# Mutating a nanobody against a bacterial toxin

The target is a bacterial toxin, or possibly one domain of it.

Target sequence: MSEFDWNDEKNLFLEKTRGIGFEDVVFHIHNGDVLDVIRHPDKDRYPNQNIIILNVEGYVYLVPYVKEKGTRFLKTIIPSRKATREYLA

Starting nanobody, numbered sequentially: QVQLVESGGGLVQAGDSLRLSCAASGRTSRINAMAWFRQAPGKEREFVAAINLARGSTYYADSVRGRFTISKDNAKNTVNLRMNSLKSEDTAIYYCAARATEEDSSGELTSEDVYWGQGTQVTVSS

Predicted structure:
């Protein structure tokens, strides 16, 4: 039973075009770099999603996930200028 | 809800060139990157090339660098893959992928998905 899981093709796409993948996210979660966890603001479209607010070396990423049987399935990794200002300013 | 339609696949001989196209339709304004992946029989799907649509930056797998070129058509939400000097090991189903974000009313990115086409077969005979 894994603590985290994700779609492998999406992970590769993120690594190639955004320079960050889900392994980096897991490293930073375990490193104590989680700033907040919030409910997804679009509760109608994403009623079961939460978002990890993650500090990655001074820049904030939003990491939406769903819980499934004790595993957090990571959906994507979104850089956020707004959250960087709000959480690290 | 993005739909992707690939075209341009076929049977060619080693050394030939081929051009694949991928047209995106639906909610295309939020697409920020497009990519080509491929899957040969008995293998896992592998990355081929990608393009960042805002900056135009391109990325290639080592196996295709210098032979394949990804480009965008600015007017059409279409990306192309020009494949030169084709080899038998390029034989695969080629899939187009698009990454799209959604923003809330304040402009914050809150969701992101990857959409896939159905694939187009490229067969390179020796």
């Amino acid at each position: 039973m894994s603590e985290f899981d994700w779609n492998d093709e999406k992970n590769l796409f993120l690594e190639k075009t955004r320079g960050i993948g889900f392994e980096d996210v897991v490293f930073h979660i375990h490193n104590g770099d989680v700033l907040d966890v919030i409910r997804h603001p679009d509760k109608d479209r994403y009623p079961n999603q939460n978002i990890i607010i993650l500090n990655v070396e001074g820049y904030v990423y939003l990491v939406p996930y769903v819980k499934e049987k004790g595993t957090r399935f990571l959906k994507t990794i979104i850089p956020s200028r707004k959250a960087t200002r709000e959480y690290l300013a | 809800q993005v739909q992707l339609v690939e075209s341009g696949g076929g049977l060619v001989q080693a050394g030939d060139s081929l051009r694949l196209s991928c047209a995106a339709s639906g909610r295309t304004s939020r697409i920020n990157a497009m990519a080509w992946f491929r899957q040969a029989p008995g293998k896992e799907r592998e990355f081929v090339a990608a393009i960042n649509l805002a900056r135009g930056s391109t990325y290639y797998a080592d196996s295709v660098r210098g032979r394949f070129t990804i480009s965008k058509d600015n007017a059409k939400n279409t990306v192309n893959l020009r494949m030169n000097s084709l080899k038998s090991e390029d034989t695969a189903i080629y899939y187009c992928a698009a990454r799209a974000t959604e923003e809330d009313s304040s402009g914050e990115l809150t969701s992101e998905d990857v959409y896939w086409g159905q694939g187009t077969q490229v067969t390179v005979s020796s």

All structures and effects described here are computed predictions, not measurements.

## Variant 1

With A98L, E108Q and V114L in place, predicted binding falls sharply. The model no longer places the binder reliably. In the starting design, CDR3's Glu108 contacts target Ser80 and Lys82, while binder Ala98 and Val114 lie by target Phe13. Larger leucines may crowd that ring, but no mutation is isolated.

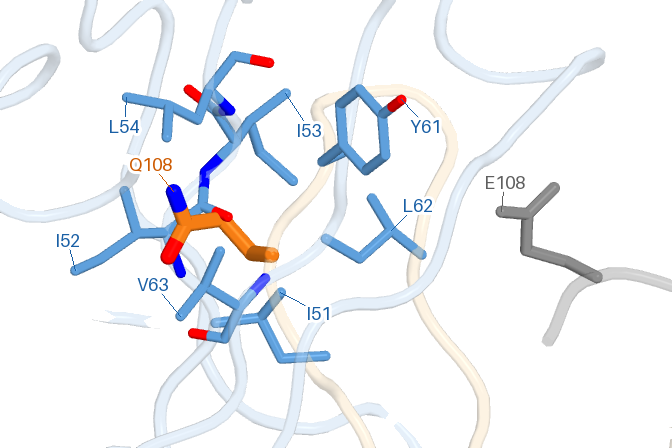
E108Q is overlaid on the starting pose near target Ile51, Leu54 and Leu62, with the old side chain gray, the new orange and target residues blue. Only one of the repeated predictions is pictured each time, with dashes for its possible hydrogen bonds; the description keeps to bonds found in a majority of the models.

## Variant 2

Note on R27K, T110K, S111K and V114Y: modelled binding goes far down. No dependable pose emerges. Binder Thr110 and Ser111 originally hydrogen-bond to target His40 and Tyr46, respectively, and adjacent lysines may be too long and charged for that surface.

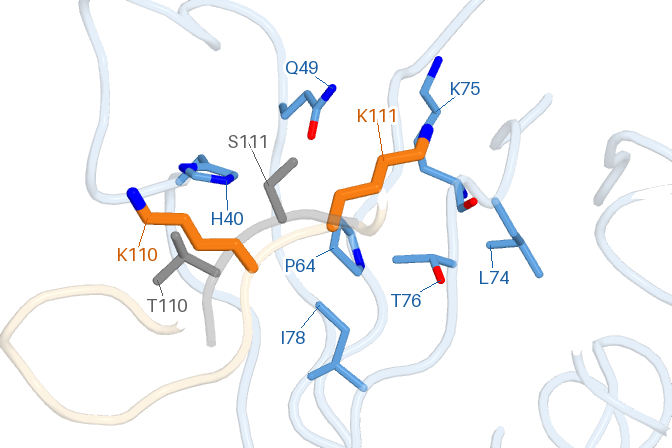
T110K and S111K are overlaid on the starting pose near target His40, Gln49 and Thr76.

## Variant 3

Computed for R99Q, L109F and T110Q: much weaker binding to the target. Binder Arg99 originally rests on target Phe13 and hydrogen-bonds to Thr17, while binder Leu109 grazes target Leu62 and Ile78. The variant's placement is too uncertain to explain the loss.

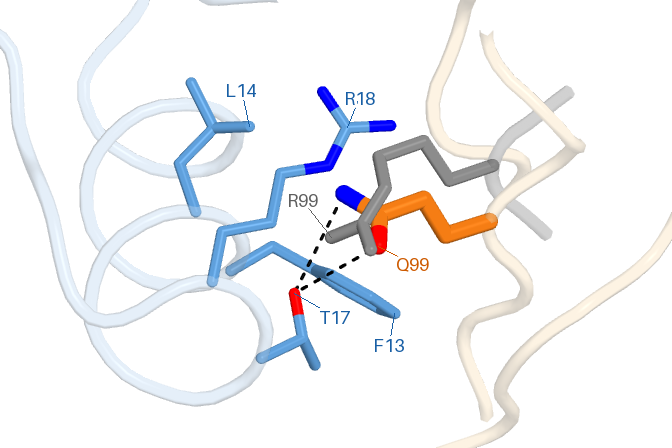
R99Q is shown with target Phe13, Leu14, Thr17 and Arg18.

## Variant 4

The predicted binding outcome for R27A, L109M and T110Y, compared with the starting design, is a gain. Binder Tyr110 keeps the backbone hydrogen bond to target His40, and its ring extends the packing from target Pro41 to His40, Ile51 and Leu62. In CDR1, Ala27 removes a positive charge near target Arg45. Either change could help, while binder Met109 makes only slight contact, as leucine did. This variant becomes the current lead.

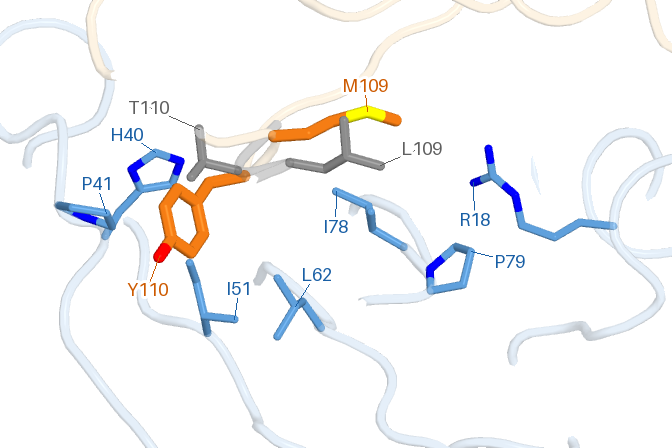
T110Y and L109M are shown with target His40, Pro41, Ile51, Leu62 and Ile78.

## Variant 5

Against the current lead, the N32H, N52T, E102T and M109I variant loses heavily on predicted affinity. Its docking is unresolved. Binder Glu102 had formed a salt bridge with target Arg45, and the other replaced residues only brushed the target, leaving the cause unclear.

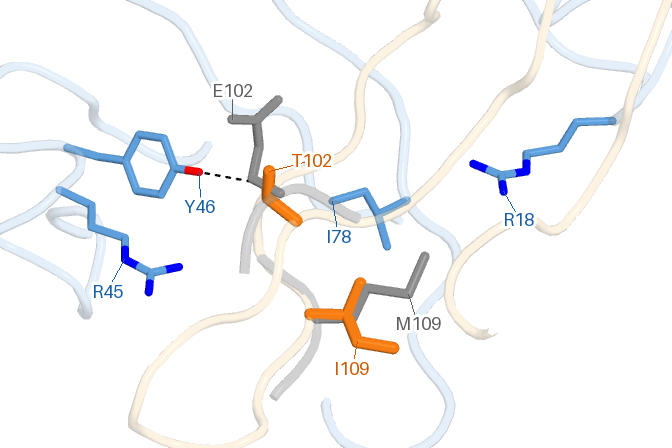
M109I and E102T are shown with target Arg45, Tyr46 and Ile78.

## Variant 6

In terms of binding, R99I, Y110I and S111N are predicted to make the binder far inferior to the current lead. Binder Ile99 stays on target Phe13 but gives up arginine's hydrogen bonds there and at Thr17. Binder Ile110 loses tyrosine's reach to target Ile51 and Leu62, and the hydrogen bond from binder position 111 moves from target His40 to Tyr46. These changes may be costly in combination.

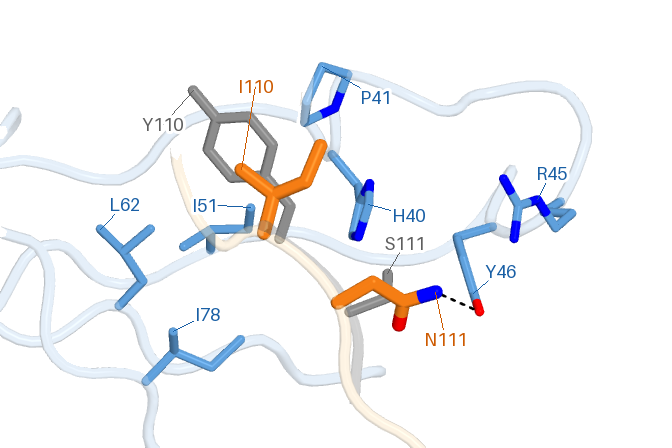
Y110I and S111N are shown with target His40, Pro41, Tyr46, Ile51 and Leu62.

## Variant 7

With S105D, E108Y and S111F in place, computed binding falls steeply. The binder finds no convincing orientation. The aromatic rings replace binder Glu108, which paired with target Lys82, and binder Ser111, which hydrogen-bonded to target His40. The new aspartate may also repel target Asp42.

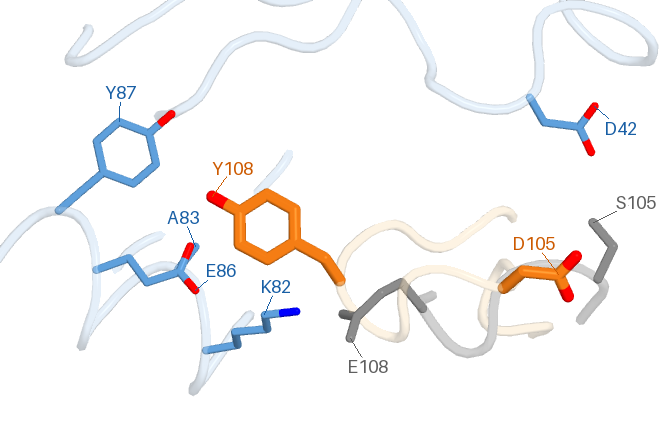
E108Y and S105D are shown with target Asp42, Lys82 and Glu86.

## Variant 8

Note on D113F: predicted binding goes down sharply. In the current lead, binder Asp113 in CDR3 forms a salt bridge with target Lys10. Phenylalanine cannot, and this mutation alone leaves the pose uncertain, suggesting that the position favors an acidic side chain over a hydrophobic ring.

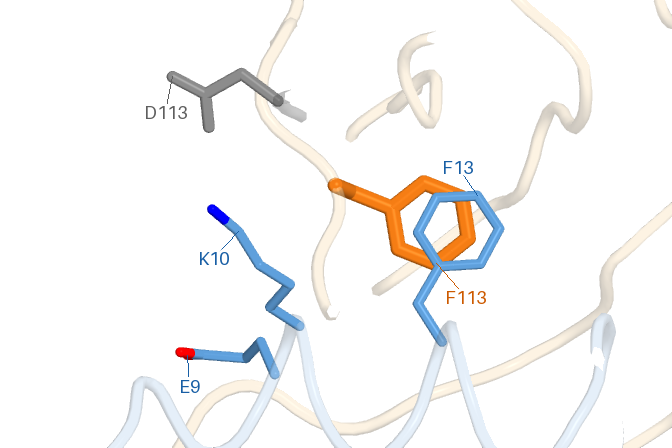
D113F is overlaid on the lead's pose near target Glu9, Lys10 and Phe13.

## Variant 9

Computed for A33S, R99I, S111N and V114M: tighter binding to the target. Binder Met114 adds target Glu9 to valine's contacts with Lys10 and Phe13. Binder Ile99 keeps Phe13 contact and removes a positive charge near target Arg18, while binder Ser33 keeps Phe13 but loses Thr17. Binder Asn111 preserves the hydrogen bond to target His40. In the framework, Phe37 now meets target Phe13, and the binder's own Arg45 pairs with target Glu9.

R99I and S111N also appear in variant 6, so the accompanying residues evidently matter. All four mutations enter the current lead.

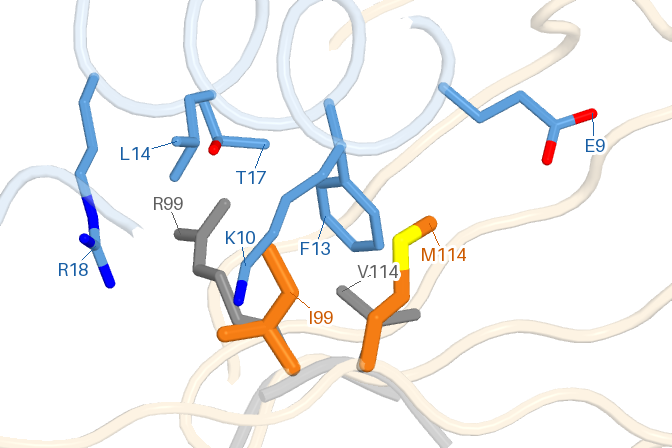
R99I and V114M are shown with target Glu9, Lys10, Phe13 and Arg18.

## Variant 10

The modelled binding outcome for N32S, S33P, D104I and E112Q, relative to the current lead, is a large loss. Binder Gln112 retains only a hydrogen bond to target Arg18 where glutamate made a salt bridge. Binder Ile104 sits more loosely on target His40 and Asp42 than aspartate did. Losing the salt bridge is a plausible cause, though proline could also distort CDR1.

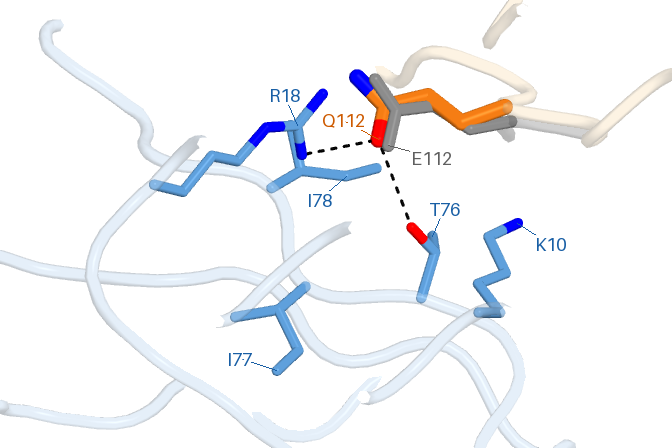
E112Q is shown with target Lys10, Arg18, Thr76 and Ile78.

## Variant 11

Against the current lead, the E112D variant wins on predicted affinity by a wide margin. Binder Asp112 forms salt bridges with both target Lys10 and Arg18, whereas glutamate bridged only to Arg18 and met Lys10 through a backbone hydrogen bond. The hydrogen bond to target Thr76 remains. The shorter side chain probably positions its charge better between the basic residues. Elsewhere, binder Glu108 shifts its salt bridge from target Lys82 to Arg81. E112D is carried forward.

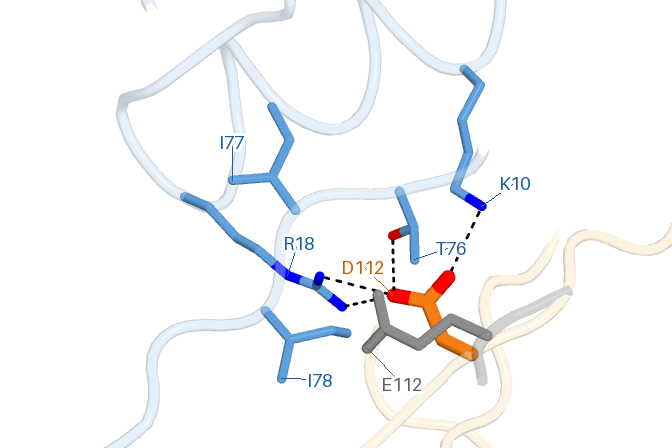
E112D is shown with target Lys10, Arg18, Thr76 and Ile78.

## Variant 12

For binding the target, Y110T is expected to leave the binder far inferior to the current lead. Binder Tyr110 lies against target His40, Asp42 and Tyr46 and hydrogen-bonds to Asp42, whereas threonine only skims His40 and Ile78. Neighboring contacts rearrange too. This lone mutation suggests that threonine offers too little nonpolar surface here.

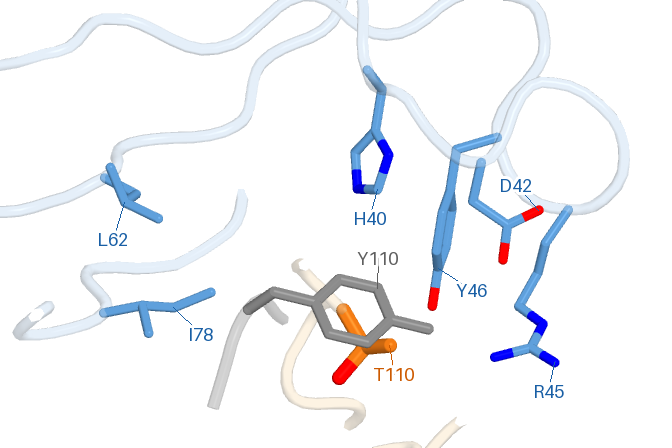
Y110T is shown with target His40, Asp42, Tyr46 and Ile78.

## Variant 13

With M34Y, I99L and Y110L in place, predicted binding drops a long way. Binder Leu110 covers target His40 and Pro41 but loses Asp42 and Tyr46, and binder Asn111 loses its hydrogen bond to target His40. Contacts at binder positions 34 and 99 are unchanged. The disruption near His40 may contribute, as may fitting a bulky tyrosine into CDR1.

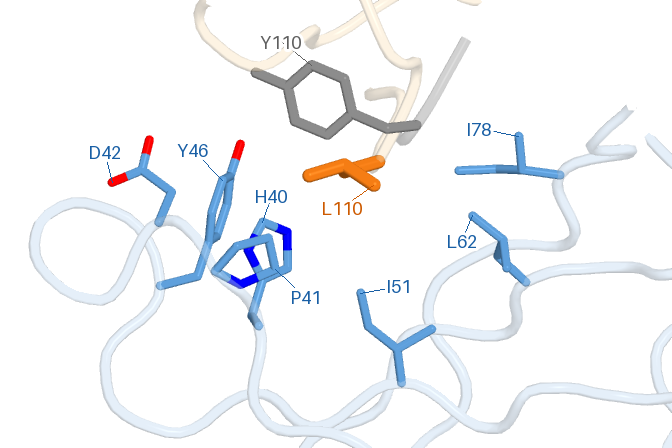
Y110L is shown with target His40, Pro41, Asp42 and Tyr46.

## Variant 14

Note on A35G, E102G, N111K and D112A: computed binding goes down greatly. No trustworthy complex is modelled. Alanine removes binder Asp112's charge from between target Lys10 and Arg18, and lysine replaces binder Asn111, which hydrogen-bonded to target His40 and Gln49. Both could hurt, and the glycines may loosen the binder's structure.

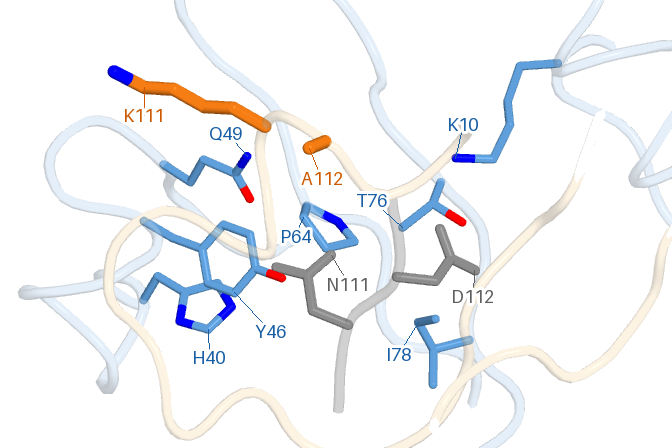
N111K and D112A are overlaid on the lead's pose near target Lys10, His40, Gln49 and Thr76.

## Variant 15

Computed for E102V, Y110I and D113E: tighter binding than the current lead. Binder Val102 stays against target Tyr46 but gives up the salt bridge to target Arg45. Binder Ile110 loses Asp42 and Tyr46 on the target, yet packs against His40 and makes a backbone hydrogen bond to it. Binder Glu113 keeps aspartate's charge and its hydrogen bond to target Tyr46. These contacts do not readily explain the gain. All three mutations are kept.

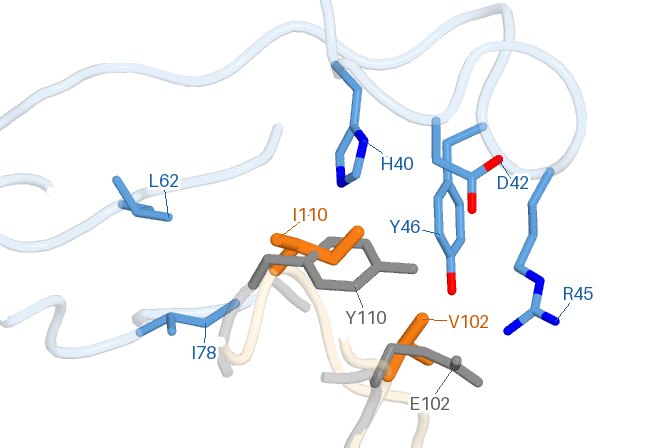
Y110I and E102V are shown with target His40, Asp42, Arg45 and Tyr46.

## Variant 16

The predicted binding outcome for Y59Q, A97K, E108W and N111F, against the current lead, is a large loss. The model cannot settle on a pose. Phenylalanine cannot supply binder Asn111's side-chain hydrogen bonding, and CDR2 loses the Tyr59 ring that rested on target Lys16 and Thr17. Binder Lys97 also puts a charge near target Phe13. Their separate effects are unknown.

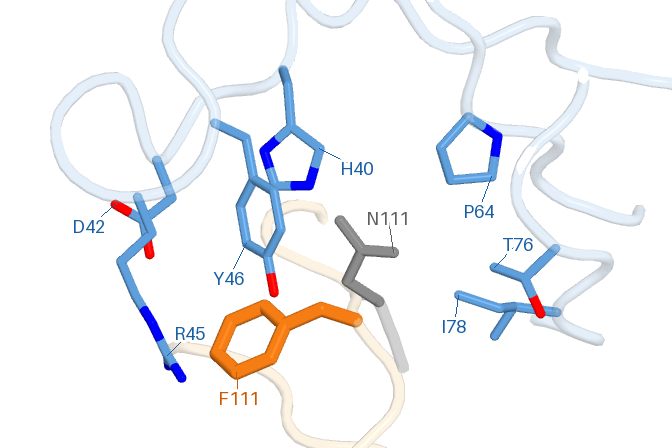
N111F is shown with target His40, Tyr46, Pro64 and Thr76.

## The final design

Variant 15 is the best design, with a confidently modelled interface and far better predicted binding than the start. It carries R27A, A33S, R99I, E102V, L109M, T110I, S111N, E112D, D113E and V114M.

Final sequence: QVQLVESGGGLVQAGDSLRLSCAASGATSRINSMAWFRQAPGKEREFVAAINLARGSTYYADSVRGRFTISKDNAKNTVNLRMNSLKSEDTAIYYCAAIATVEDSSGEMINDEMYWGQGTQVTVSS

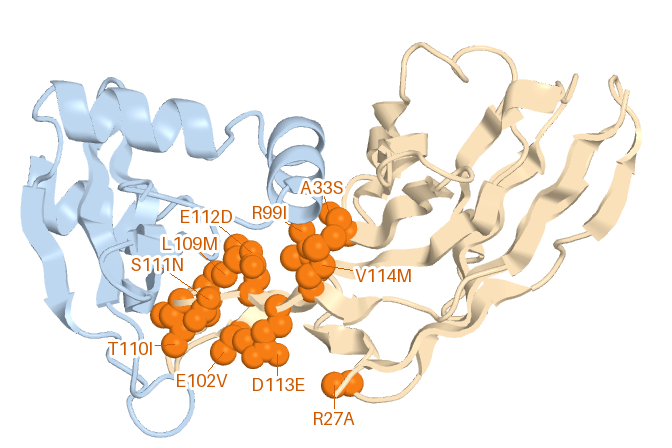
The final complex shows the target in pale blue, the binder in pale orange and side chains that differ from the start as orange spheres.

## What this target wants

The predictions favor a largely hydrophobic face against the target helix bearing Phe13. Binder Ser33, Ala35, Phe37, Ile99 and Met114 surround that ring, while binder Phe47, Tyr59 and Trp116 cover neighboring helix residues.

They also favor a short acid at binder position 112, where aspartate links target Lys10, Arg18 and Thr76. This is the only gain traced to a single mutation. Binder position 113 appears to suit aspartate or glutamate, and position 111 a compact polar residue, such as serine or asparagine, that can hydrogen-bond near target His40 and Tyr46. At binder position 110, tyrosine or isoleucine can cover His40, though isoleucine's success depends on the accompanying mutations.

The clearest choices to avoid are phenylalanine at binder position 113 and threonine in place of Tyr110. Neutral residues at 112, lysine or phenylalanine at 111, and replacements for Glu108 also accompany large predicted losses, but only alongside other mutations, so those warnings are less certain.